# Editing a minibinder against a Leotiomycetes peptidase S26 domain protein

The starting design was a 73-residue helical minibinder set against a peptidase S26 domain-containing protein from Leotiomycetes. Every structure and binding verdict here was computed, and none was measured.

Target sequence, possibly one domain of the protein: MSSRFARLPGRVFNRYYGHPTHLLAATLKTFFLAHVIWEYGYEISPTAGASMMPTFEVIGDYVISSKHYRRGRDIKVGDMVTFRSVTEPGERVIKRVIGLEGDYVLRDTPGSGSDKMIQVPQGHCWVTGDNLDASLDSRIWGPMPMGLIKGKLIAKVLPWSERKWLDNGLQRPELD

Starting binder: MSERRKRLKELIEKYRGRGGVMKFLIERFDEVVDTKSDEKLHRMIKLLNFYAKYGHKYPIAVPKSWMDRVFND

A model of the two together, with the target as the first chain:
Amino acid sequence: MSSRFARLPGRVFNRYYGHPTHLLAATLKTFFLAHVIWEYGYEISPTAGASMMPTFEVIGDYVISSKHYRRGRDIKVGDMVTFRSVTEPGERVIKRVIGLEGDYVLRDTPGSGSDKMIQVPQGHCWVTGDNLDASLDSRIWGPMPMGLIKGKLIAKVLPWSERKWLDNGLQRPELD
Amino acid sequence: MSERRKRLKELIEKYRGRGGVMKFLIERFDEVVDTKSDEKLHRMIKLLNFYAKYGHKYPIAVPKSWMDRVFND
């Protein structure tokens, strides 16, 4: 009796060829998930420039950003965001959110001789680089529309020895 | 005059020479120190002490929600 021998090839082929709706469904699920990940998922990218020193080096750091936070979704003060430059078309930049709509922010660099505070307009945020001396940010070109935000930086992954989660570490007063 | 009101006035005078966010808070608190309830004065004291400890290290904002907690009912 050769039923065991005769059934091995048929069992493998029968599983796939006998269930074309499962294969089609799995293929469609894969494409749908890939589309969702592409549109709403994560992006790895290099960082460059002096504006976020010492948080990031001028060159050599790679970060993961989450597109969930695009257009300012769920952004909190202290988050680092990537957005399309307001002064250089097609260029993307990284800055830290200092204030959200309604928040009071220092307009000028601390210690620059001006202590003027402004309230962030509705639909906007206030951003600066971590290296205030080398950053062109909201202190220069004003509040940034939330719609320009492409994502939030969540992790530094390269150099691998320096990999870490990027949290904002915001201290909070106990007002109760 | 209540103990908290006296304490807040003391803190306002103590920090009056500071700039930036502290200057902003002091100016607004000084305008209302005589008119706010004891609960609000307590929150104002806590907020001033928080910024005295942390507020001169980095560029910093005052969240609208914290100001609302301090001034609103």

On the binder's second helix, V21 and F24 rested against target M117. A binder loop paired with a target strand through a backbone hydrogen bond from V62 to target Y104. The third and fourth helices held the target's tail, Q171 to D176, with binder R43, K46, L47, W66 and R69 gathered around target L175.

## V21I/H56D

Binder V21 touched target L106 and M117, while H56, in helix 3, had no lasting contact. When it came to this pair, predicted binding got better, and the mutant became the baseline. I21 kept only target M117, and D56 grazed target P110. Binder P59 also picked up target I98, but the contacts did not show which edit helped.

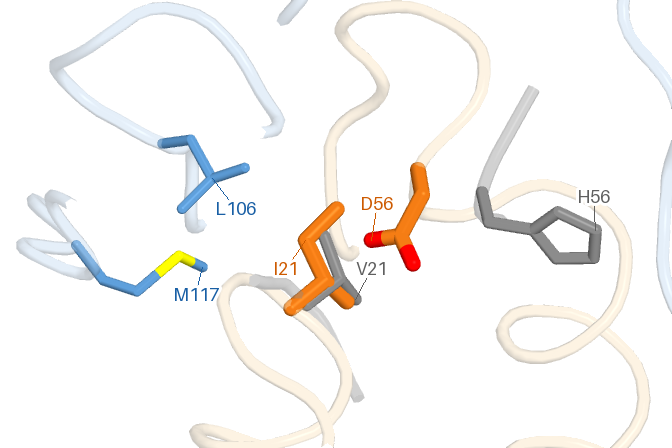
V21I/H56D with target L106 and M117, showing old side chains in gray, new ones in orange and target residues in blue. Each close-up shows one of several predicted models, with close polar atoms joined by dashes; the text follows the consensus of the predictions, so the two can differ.

## L8V/F50Y

Binder L8, in helix 1, had no steady partner on the target; F50, in helix 3, lay along target Q171, R172 and P173. The computed outcome was a gain in binding, and both edits were carried forward. Y50 stayed against target Q171 and P173 and hydrogen-bonded to the Q171 backbone. Tyrosine plausibly suited this loop by keeping the ring and adding a hydroxyl, though L8V may have contributed.

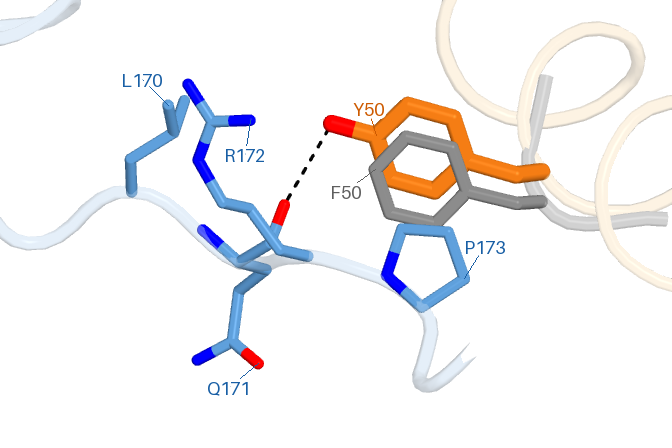
F50Y beside target L170, Q171, R172 and P173.

## R43E/K64H

Binder R43 touched target L175, hydrogen-bonded to its backbone and formed a salt bridge with target D176. K64, in helix 4, leaned on target G102 and bonded through its backbone to target D103. This mutant was flagged as probably looser than the baseline in the model, and was dropped.

E43 lost steady contact, whereas H64 kept the lysine's contacts and added a hydrogen bond to target D103. Binder K46 and Y50 also lost hydrogen bonds to the tail. An acid near target D176 may have unsettled that stretch.

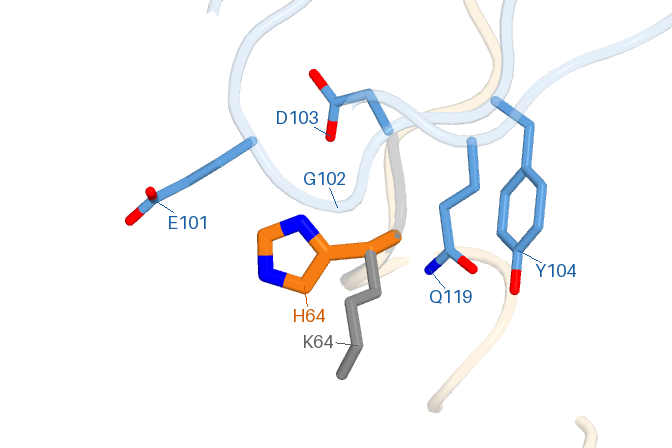
K64H with target E101, G102, D103 and Y104.

## I21H/W66V

Binder I21 sat on target M117, and W66, in helix 4, spanned target R172, P173 and L175. The model said the interface stayed about as good, so the baseline stood. H21 reached target L106 as well as M117, while V66 kept only target L175. Binder L47 gained target P173, perhaps offsetting some of the missing ring.

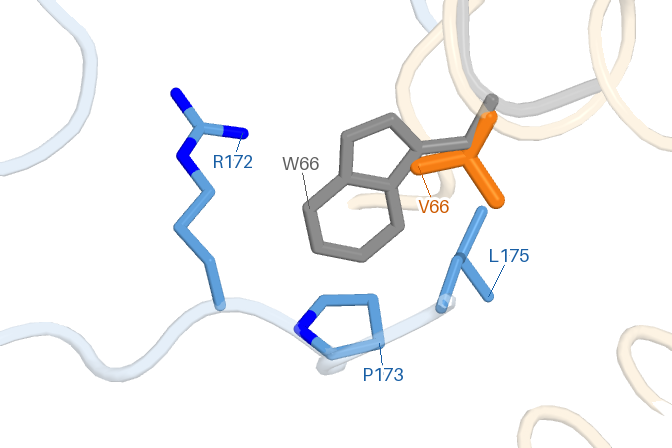
W66V against target R172, P173 and L175.

## K46M/K64G

Binder K46 lay against target E174 and L175 and hydrogen-bonded to the E174 backbone; K64 met target G102 and D103. There was reason to expect much weaker binding, and neither edit was kept. M46 retained only target L175, G64 lost target G102, and binder R43 lost its salt bridge. Methionine cannot replace lysine's side-chain hydrogen bond, and glycine tends to loosen helices, so either could have hurt.

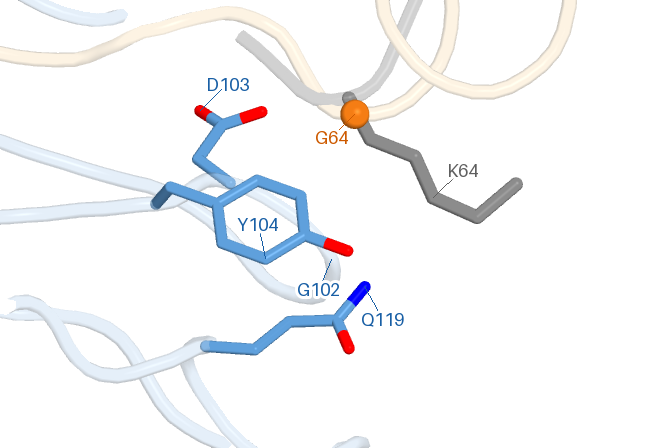
K64G near target G102, D103, Y104 and Q119.

## I21M/A61L

Binder I21 contacted target M117, and A61, in the loop, sat against I98 on a target strand. Checked in silico, this looked like a large downgrade and was discarded. The mutant could not be placed reliably, leaving no contacts to read. Leucine may have been too bulky beside the strand pairing, but its effect was not separated from the methionine's.

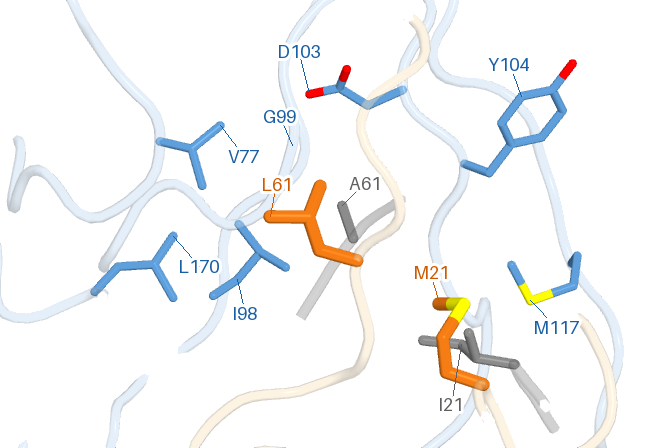
A61L and I21M with target V77, I98, Y104 and M117.

## R43I/D56N

Binder R43 engaged target L175 and D176, while D56 skimmed target P110 and G111. As for predicted binding, it stayed about where it was, and the baseline was retained. I43 still touched target L175 without arginine's polar bonds, and N56 behaved like the aspartate. This suggested that the salt bridge was dispensable while nonpolar contact remained.

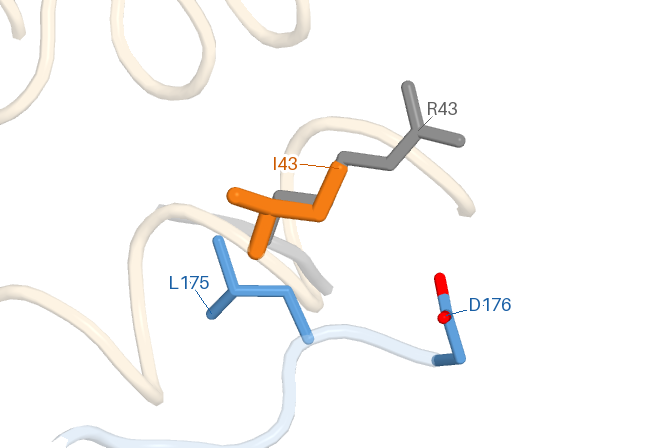
R43I next to target L175 and D176.

## Y58F/K64R

Binder Y58, in the loop, just brushed target P110; K64 met target G102 and D103. The modelled outcome was a loss of binding, so the pair was left behind. F58 brushed target R96 instead, R64 reproduced the lysine's contacts, and binder P59 came off target I98. A shift in the loop was possible, though these small changes explained little.

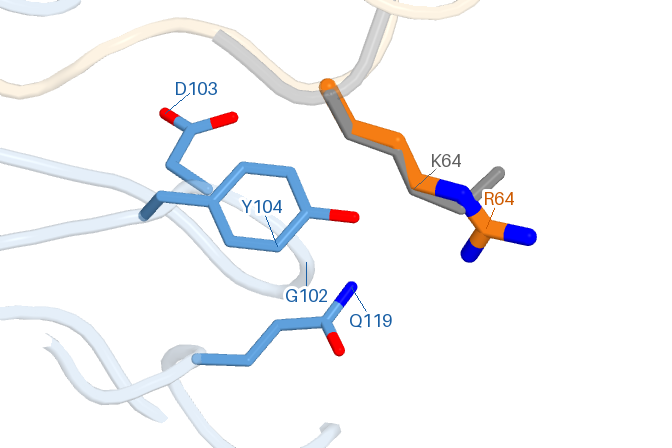
K64R alongside target G102, D103, Y104 and Q119.

## I21R/K64S

Binder I21 rested on target M117, and the K64 side chain on target G102. The prediction flagged this mutant as probably far looser than the baseline, which stayed. R21 still reached target M117; S64 kept the backbone bond to target D103 but lost G102. That echoed the glycine mutant and hinted that short residues fitted poorly here, although a charge beside target M117 could also have been costly.

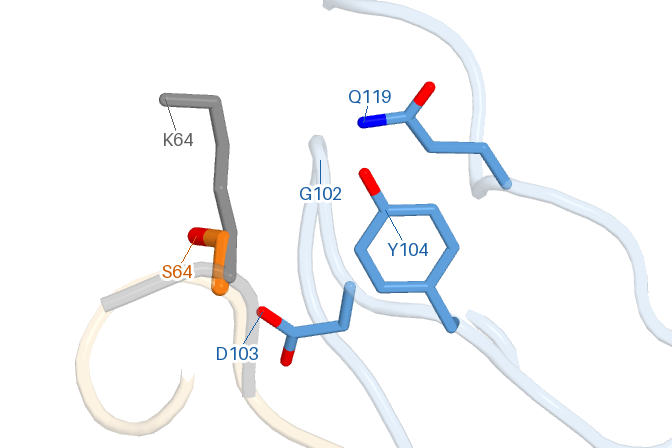
K64S with target G102, D103, Y104 and Q119.

## K23R/Y58N

Binder K23, in helix 2, formed a salt bridge with target D115, and Y58 lightly touched target P110. The model said these edits weakened the interface, and they were not kept. R23 preserved the bridge, while N58 had no stable contact. The tyrosine may have supported the binder loop's shape, but the contacts alone did not account for the loss.

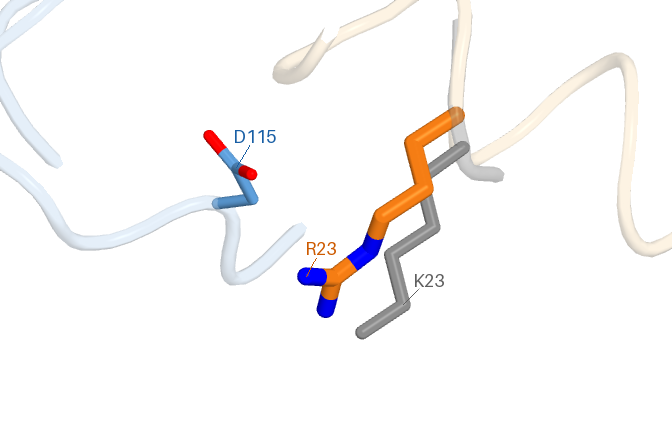
K23R facing target D115.

## L47M/P63Y

Binder L47 pressed on target L175, and P63, in the loop, scarcely reached target D103 and R172. There was reason to expect stronger binding, and this mutant became the baseline. M47 kept target L175, while Y63 settled against target V77 and R172. Binder D56 gained a backbone bond to target G111, although some packing elsewhere lapsed. The ring plausibly covered surface that proline could not, but neither edit was tested alone.

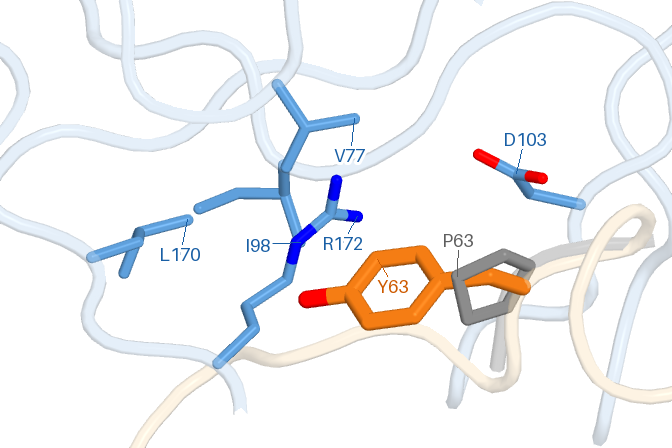
P63Y among target V77, I98, D103, L170 and R172.

## Y63W/R69W

Binder Y63 lay against target V77 and R172, and R69, in helix 4, paired with target D176. The in silico check pointed to a downgrade, so the baseline held. W63 kept the tyrosine's partners and added target D103; W69 traded the salt bridge for contact with target L175, which binder R43 stopped resting on. Lost charge pairing or crowding may have outweighed the extra aromatic surface.

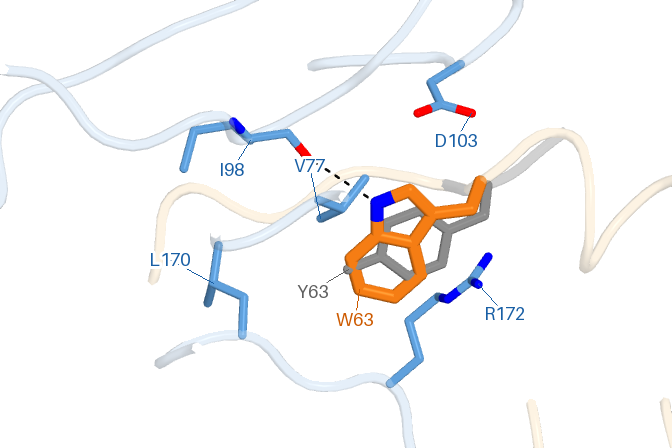
Y63W among target V77, I98, D103, L170 and R172.

## Y58I/R69K

Binder Y58 grazed target P110, and R69 bridged to target D176. With this pair, predicted binding got much worse, and both edits were dropped. No trustworthy placement emerged, so contacts could not explain it. Lysine kept the charge and the other replacements of Y58 had also fared poorly, which cast some suspicion on position 58 without isolating it.

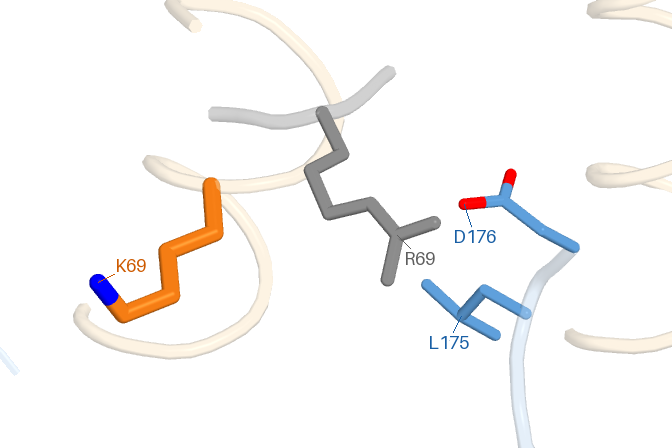
R69K laid onto the baseline's pose, with target L175 and D176.

## H42N/I60Y

Binder H42, in helix 3, made only glancing contact with target L175, as did loop residue I60 with target I98. The computed outcome was a large loss of binding, leaving the baseline in place.

N42 grazed target D176, while Y60 lay against target I98 and P110 and made a backbone bond to target L106. However, binder K46 and D56 lost their bonds to target E174 and G111, and binder P59 left target I98. The new ring may have won its contacts by displacing its neighbours.

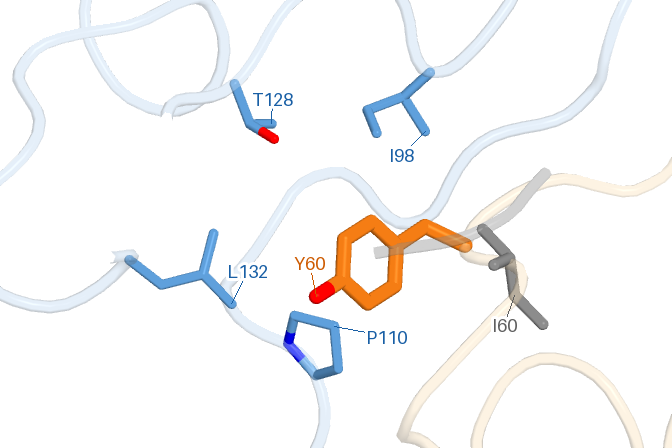
I60Y with target I98, P110, T128 and L132.

## D56S/V62S

Binder D56 and V62 made backbone-to-backbone hydrogen bonds with target G111 and Y104, respectively. Checked in silico, the mutant looked like a severe downgrade and was set aside. It had no dependable bound arrangement. Serine can make the same backbone bonds, so one possible cause was losing valine's preference for an extended backbone, though D56S could also have mattered.

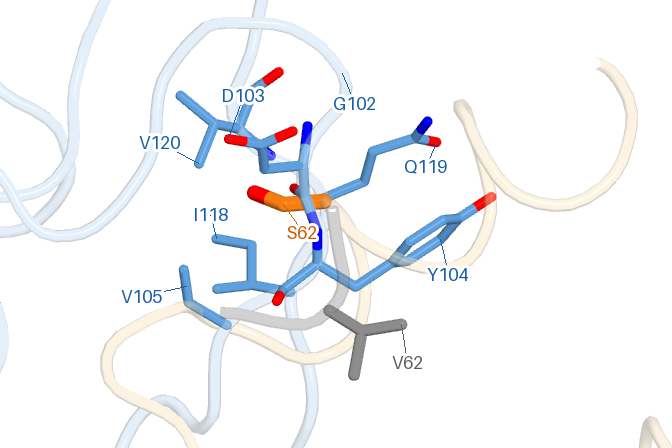
V62S laid onto the baseline's pose, with target D103, Y104, V105 and V120.

## The final design and what the target wants

The best design was the baseline reached with L47M/P63Y. It carried L8V/V21I/L47M/F50Y/H56D/P63Y and was predicted to bind far better than the start, with a confidently modelled interface.

Final binder: MSERRKRVKELIEKYRGRGGIMKFLIERFDEVVDTKSDEKLHRMIKMLNYYAKYGDKYPIAVYKSWMDRVFND

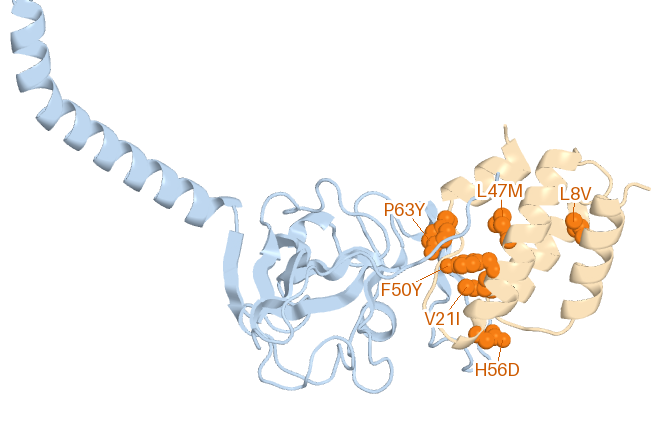
The final complex, with the target pale blue, the binder pale orange and side chains changed from the start as orange spheres.

The predictions favored a binder that gripped the target's tail while pairing with its strand at Y104. At the tail, that meant side chains with nonpolar reach at binder 43 and 47 against target L175, lysine at binder 46 for backbone hydrogen bonds, tyrosine at binder 50 on target P173, and arginine at binder 69 opposite target D176. Binder W66 covered much of this stretch, though valine was tolerated in one pairing.

In the binder's loop, they favored keeping Y58, I60, a small A61 and V62, with tyrosine at 63 against target V77 and R172, followed by binder K64 on target G102. On helix 2, hydrophobic I21 and F24 covered target M117, and binder K23 paired with target D115.

Since all edits came in pairs, the warnings are tentative. On the binder, the predictions disfavored an acid at 43, extra bulk at 60 or 61, serine at 62, very short residues at 64, and replacing K46, Y58 or R69.